The binder covers a patch of an ASCH domain-containing protein, known from metagenomes, where short helices and neighbouring loops present a mix of hydrophobic and charged side chains. The binder itself is a 72-residue helical miniprotein. Every structure and effect described here comes from computational prediction and an assessment of the modelled interface, not from measurement.

Target sequence: MRIIGFSKKWEKFNNVEFTTFRFPRKDRDWSADEEVQVVLKPRSKEREPLGVARIIHKETLAIRDISKYEAVLDGFANCLDMWLWLGKPKQDKLINKLTLRWLF

Starting binder: MEELIKEYKRFVPVAKGDPAYVRLLKRLIKEAKSEEERKAYEGFLKRDKEDAEEYPKEAERLLREIEEAAAQ

Here is the predicted structure of the unmutated complex.
Amino acid sequence: MRIIGFSKKWEKFNNVEFTTFRFPRKDRDWSADEEVQVVLKPRSKEREPLGVARIIHKETLAIRDISKYEAVLDGFANCLDMWLWLGKPKQDKLINKLTLRWLF
Amino acid sequence: MEELIKEYKRFVPVAKGDPAYVRLLKRLIKEAKSEEERKAYEGFLKRDKEDAEEYPKEAERLLREIEEAAAQ
Repeated sequence: MRIIGFSKKWEKFNNVEFTTFRFPRKDRDWSADEEVQVVLKPRSKEREPLGVARIIHKETLAIRDISKYEAVLDGFANCLDMWLWLGKPKQDKLINKLTLRWLF
Repeated sequence: MEELIKEYKRFVPVAKGDPAYVRLLKRLIKEAKSEEERKAYEGFLKRDKEDAEEYPKEAERLLREIEEAAAQ
């Protein structure tokens, strides 16, 4: 079971399902139906296991195609704030929208 | 019912738009240091306009679903 890490506790974690946007991994990308351990700050002394979730959906899209609604659901005020958080990626760069559902 | 109301409340802020955000984006487009940044800001502005046209319709649909559920 792989660890999917977050750098802060998001309000979206209180929902049954929540999203995270991750750039595709070259070695082993995230897969639909994969179960993952959700961990806060996984590579630090402050690491905190938050639970186990299933990736119930994976959508690959260009940065320009992320809607305002998707940005808000992911925890941002708008698309600009999300873009800044992601490090100002090029608009045609591909990113995976992962939908996670808590198992426990 | 509770989930429909919760979803409706999430749509309302998106549907209303944000004039300060629109003004900020227009200024950022004018002052952009590169074409890449300008394209990003233009995209966010276009997205905000499209959302303002689309999401009131979705919010109305959700409200009708809530009203139908409450009537049963």

At the start, the binder's helix 1 lays F11 and V14 against target Y69, while Y21 of helix 2 rests on target N78 and L80. Helix 3 supplies the remaining contacts: A40, Y41 and F44 gather around target W83, and E37, R47, D48 and D51 make polar interactions on either side.

Trial 1 makes V14I and Y21E, and the variant is predicted to keep about the affinity of the starting design. Isoleucine touches the same target residues as valine: K68, Y69 and V72. E21 gives up tyrosine's packing and backbone hydrogen bond at target L80 but forms a salt bridge with K68, which loses its contacts with binder D48 and D51. Binder L24 now meets L80, so gains and losses may cancel. The starting design stays.

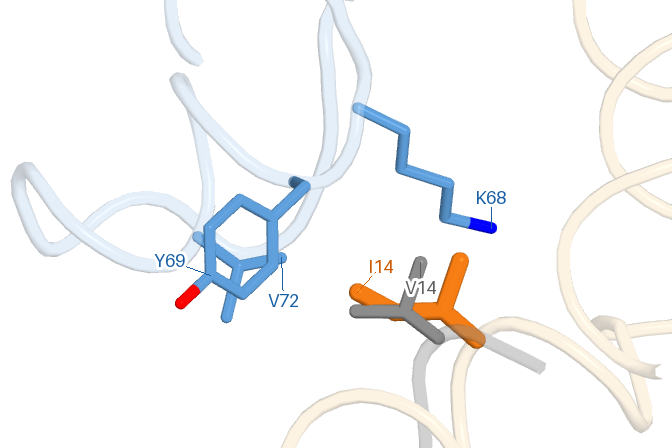
V14I beside target K68, Y69 and V72, with the old side chain gray, the new one orange and target residues blue. In every panel, a dashed line is a polar contact in that particular model; the text counts only contacts that most of the models share.

In trial 2, L25K with D51E is predicted to reduce affinity greatly. Binder L25 only grazes target L80, while D51 lies against K68 and hydrogen-bonds to its backbone. The variant cannot be placed reliably on the target, so there are no new contacts to read. Either a charge near hydrophobic L80 or the longer acid could be responsible.

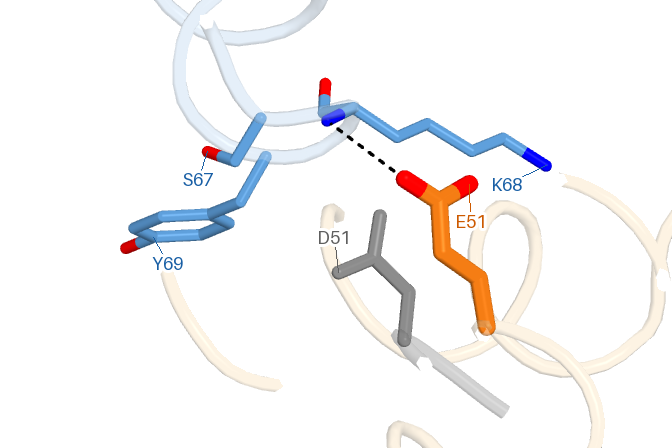
D51E with target S67, K68 and Y69.

Introduce R10K and E37D in trial 3, and you get essentially no shift in predicted binding. Both preserve charge. K10 settles against target L73, which arginine only brushed, and the shorter D37 still forms the salt bridge with target K88. Neither substitution is kept.

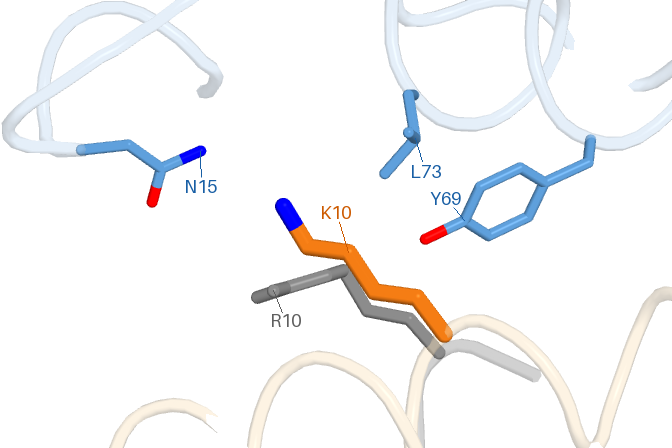
R10K with target N15, Y69 and L73.

In a word, the prediction for trial 4, F11Q with F44Y, is neutral. Q11 lies against target Y69 as phenylalanine did. Y44 keeps the ring's contacts with target C79, L80 and W83, and its hydroxyl offers a hydrogen bond to Q91. Binder E7 also bonds to Y69, yet the extra bonds bring no clear benefit, perhaps because polar groups must give up water to make them. The starting design remains.

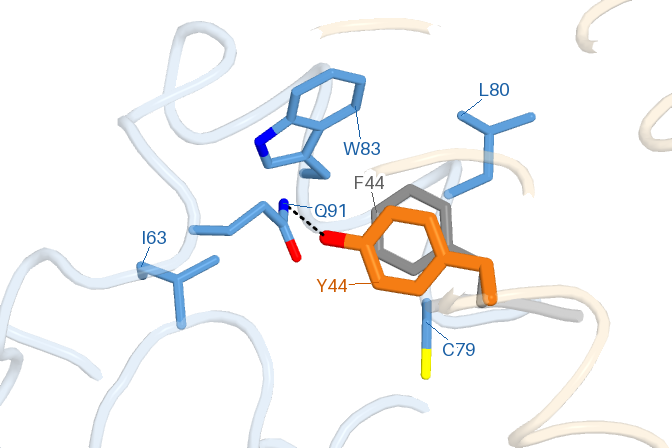
F44Y among target C79, L80, W83 and Q91.

The variant in trial 5, Y21W with E37Q, is modelled to engage the target far less strongly than the best design so far. No trustworthy bound arrangement emerges. Tryptophan lacks the hydroxyl with which tyrosine can bond to the target's L80 backbone and may be too bulky there, while uncharged glutamine cannot form the salt bridge with K88. Either could matter.

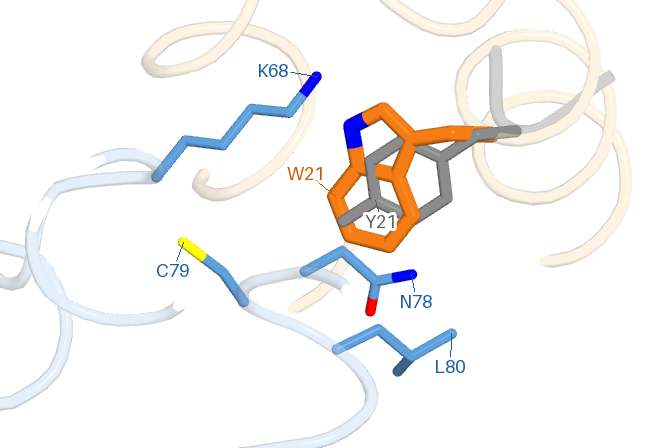
Y21W near target K68, N78, C79 and L80.

Trial 6 combines Y21V, F44K and R47Y, and the variant is expected to lose a great deal of affinity. Its position on the target is uncertain, so we can reason only from what is removed. Valine shortens the side chain that reached target N78 and L80, lysine brings charge to the hydrophobic C79, L80 and W83, and tyrosine replaces the arginine that bonded to the backbone of R64 and D65.

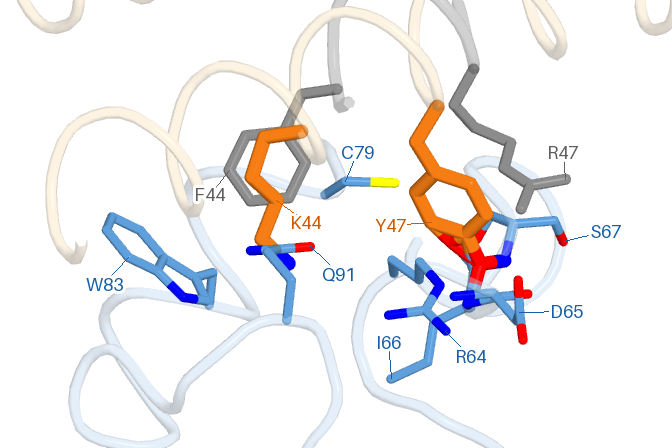
R47Y and F44K with target R64, D65, S67, C79 and W83.

For the complex in trial 7, E7Q with F44D is a strongly affinity-reducing change by prediction. Binder E7 makes only glancing contact with target Y69, whereas F44 sits against C79, L80 and W83. A short, charged aspartate is a poor stand-in for that ring and is the likelier cause, although the model yields no dependable complex to check.

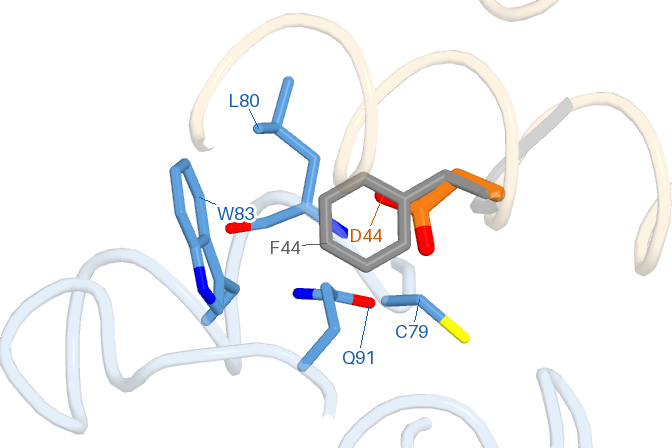
F44D with target C79, L80, W83 and Q91.

Put in E37F and R47Y for trial 8, and the result is a steep decline in predicted binding. Again the binder finds no convincing placement. Phenylalanine cannot pair with the charge of target K88, and tyrosine cannot mimic arginine's several hydrogen-bond donors along the R64 and D65 backbone. Both substitutions remove polar anchors, and their effects cannot be separated.

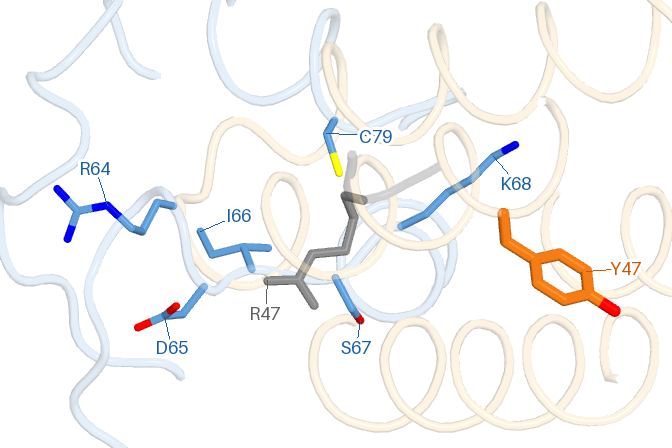
R47Y, with the variant laid onto the earlier design's pose, beside target R64, D65, I66 and S67.

Trial 9 pairs E37D with D51E, and the predicted verdict is better, by a wide margin. D37 keeps the salt bridge with target K88, and E51 keeps the packing and backbone bond at K68. The gains appear elsewhere: binder L28 meets target L80, R47 meets I66, and Y55 bonds to the Y69 backbone. The altered side-chain lengths may let the binder seat more snugly. Neither substitution is tested alone, but this result casts suspicion on L25K in trial 2. Both are carried forward in the new best design so far.

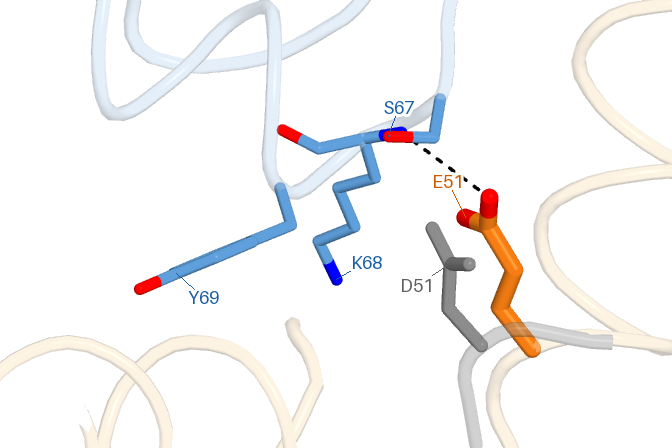
D51E beside target S67, K68 and Y69.

With E7L and F44M, the binder of trial 10 is computed to engage the target much less strongly than that design. L7, like glutamate, hardly reaches target Y69. M44 still touches C79, L80 and W83, but a flexible chain may fill the site less well than a flat ring. Nearby, binder R47 shifts toward target R64, losing contact with I66 and a salt bridge it had with D65.

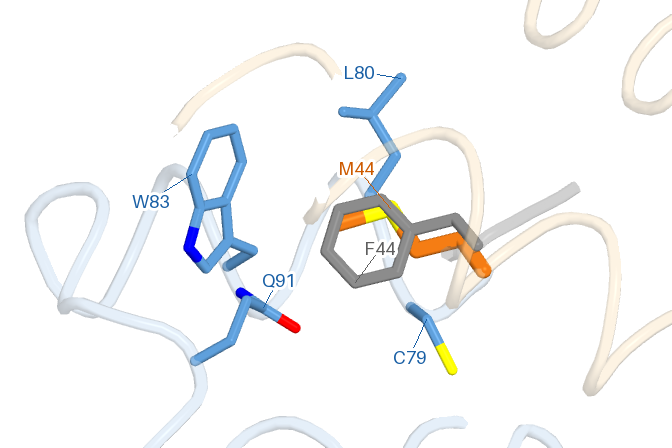
F44M against target C79, L80, W83 and Q91.

Trial 11 brings E7A, Y41T and Y55N, and this variant is predicted to lose affinity heavily. A7 stays at the fringe of target Y69. Binder Y41 lay against L80 and W83, and Y55 against K68 and Y69, but their smaller replacements hold no lasting contact with the target. Binder V14 also slips off Y69, and R47 off D65. Losing both aromatic surfaces is a plausible explanation.

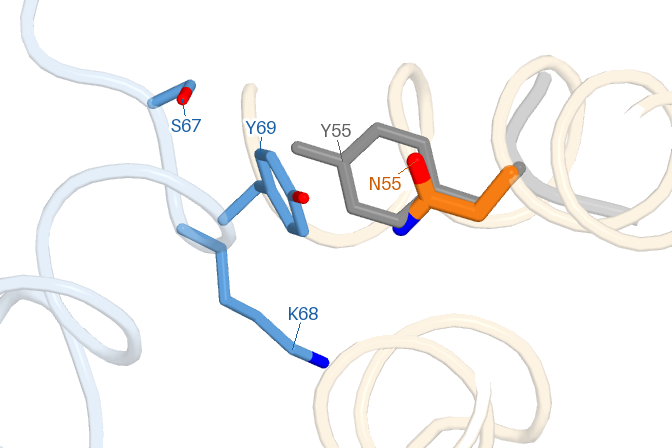
Y55N with target S67, K68 and Y69.

In trial 12, E7K, R10Q and D18A together make a sharply affinity-reducing change in the model. Little happens locally: K7 still skims target Y69, Q10 still rests on L73, and A18, in a binder loop, just brushes K68. Farther off, binder R47 loses its D65 salt bridge and I66 contact, and Y55 its bond to the Y69 backbone. The contacts do not show how the substitutions cause so large a drop.

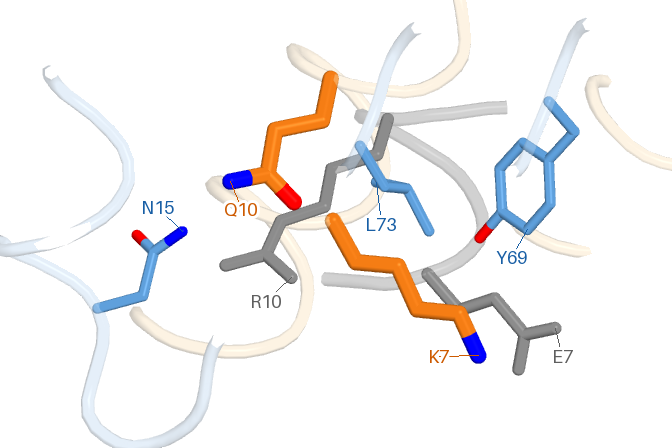
R10Q and E7K near target N15, Y69 and L73.

Introduce E7R, R10E and F11L in trial 13, and predicted binding declines. R7 and E10 both hydrogen-bond to target Y69, and L11 keeps the packing there, so helix 1 looks well attached. On helix 3, however, R47 loses its salt bridge with target D65 and Y55 its bond to the Y69 backbone. Local gains need not improve the whole interface.

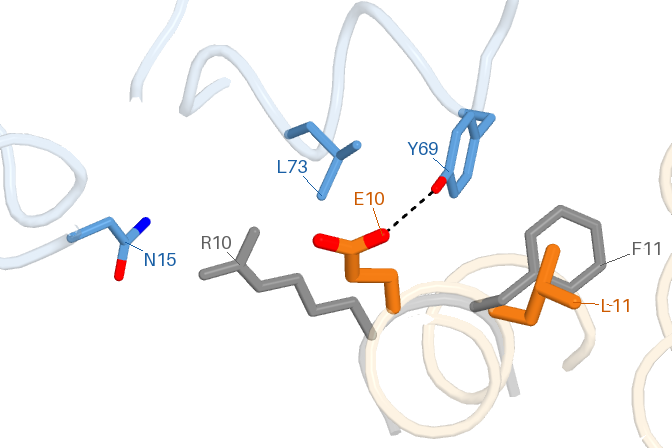
R10E and F11L with target N15, Y69 and L73.

Summed up in a word, the prediction for F11H, V14L and G43H in trial 14 is better. H11 stays against target Y69, now joined by binder R10 and a hydrogen bond from E7. L14 keeps K68 and Y69 but leaves V72. Where glycine offered no side chain, H43 lies against target R64 and bonds to its backbone. That new foothold may contribute, though the three substitutions share the credit. Binder R47 loses its D65 salt bridge here too, so that loss alone is a weak explanation for the earlier declines. This variant becomes the best design so far.

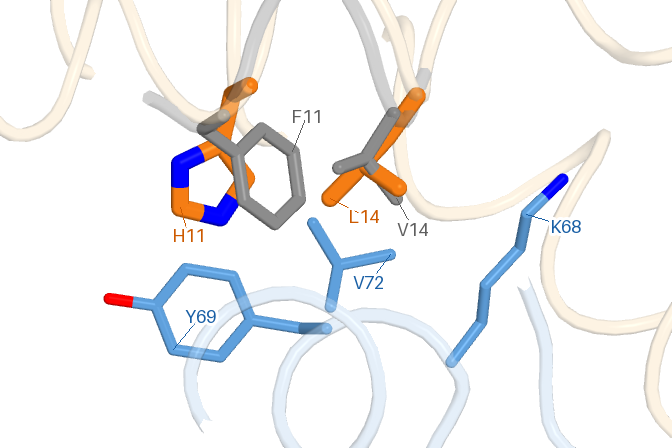
V14L and F11H beside target K68, Y69 and V72.

The variant in trial 15, carrying E7D, L14F and H43G, is expected to engage the target far less strongly than the best design so far. The shorter D7 loses the hydrogen bond to target Y69, and G43 gives up R64. F14 reaches V72, but binder R10 leaves L73 and Y55 leaves K68, perhaps displaced by the larger ring.

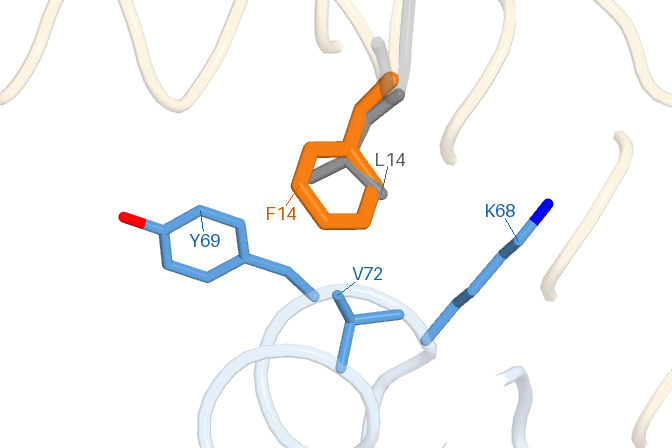
L14F against target K68, Y69 and V72.

In trial 16, the Y21Q and H43E variant is predicted to lose affinity. Q21 hydrogen-bonds to target N78 but abandons L80, and binder D48 loses its salt bridge with K68. E43 only grazes R64 and Q91, despite a charge that might seem to suit arginine. Since trial 1 tolerated similar losses at L80 and K68, giving up H43 is a reasonable suspect.

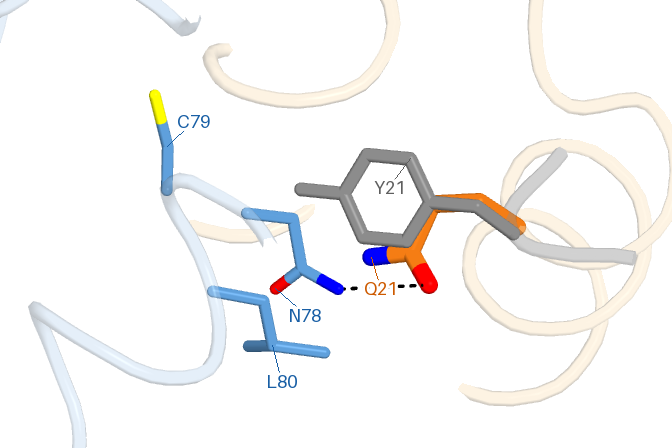
Y21Q with target N78, C79 and L80.

The overall best is the design from trial 14, which differs from the start by F11H, V14L, E37D, G43H and D51E. It is predicted to bind far better than the starting design, and its interface is modelled with confidence.

Final binder: MEELIKEYKRHVPLAKGDPAYVRLLKRLIKEAKSEEDRKAYEHFLKRDKEEAEEYPKEAERLLREIEEAAAQ

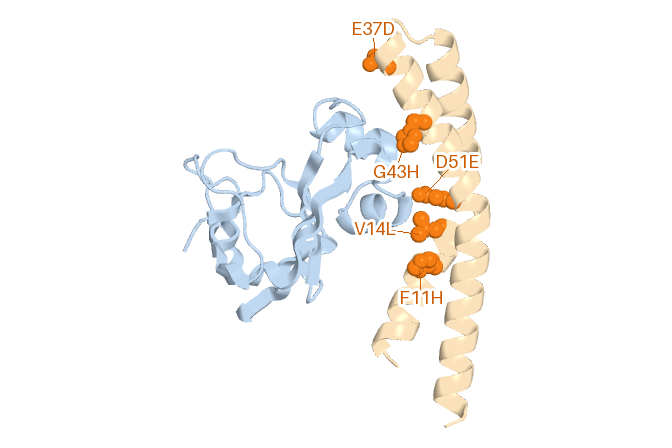
The whole final complex, with the target pale blue, the binder pale orange and side chains that differ from the start shown as orange spheres.

The predictions favor a binder that covers the target's C79, L80 and W83 with large hydrophobic side chains: phenylalanine or tyrosine at binder position 44 and tyrosine at 41, supported by Y21, L24 and L28. Around target K68 and Y69, they favor Y55, a medium aliphatic residue at 14 and glutamate at 7, while position 11 accepts varied side chains. Acids suit the target's lysines, with D37 facing K88, E36 facing K90, and D48 and E51 beside K68. H43 and R47 provide hydrogen bonds to the target's R64 backbone.

Because the substitutions all come in groups, the warnings are inferences. The predictions argue against charge or a flexible chain at binder position 44, small residues at 41 and 55, lysine at 25, tyrosine at 47, and giving up the acid at 37 or the histidine at 43.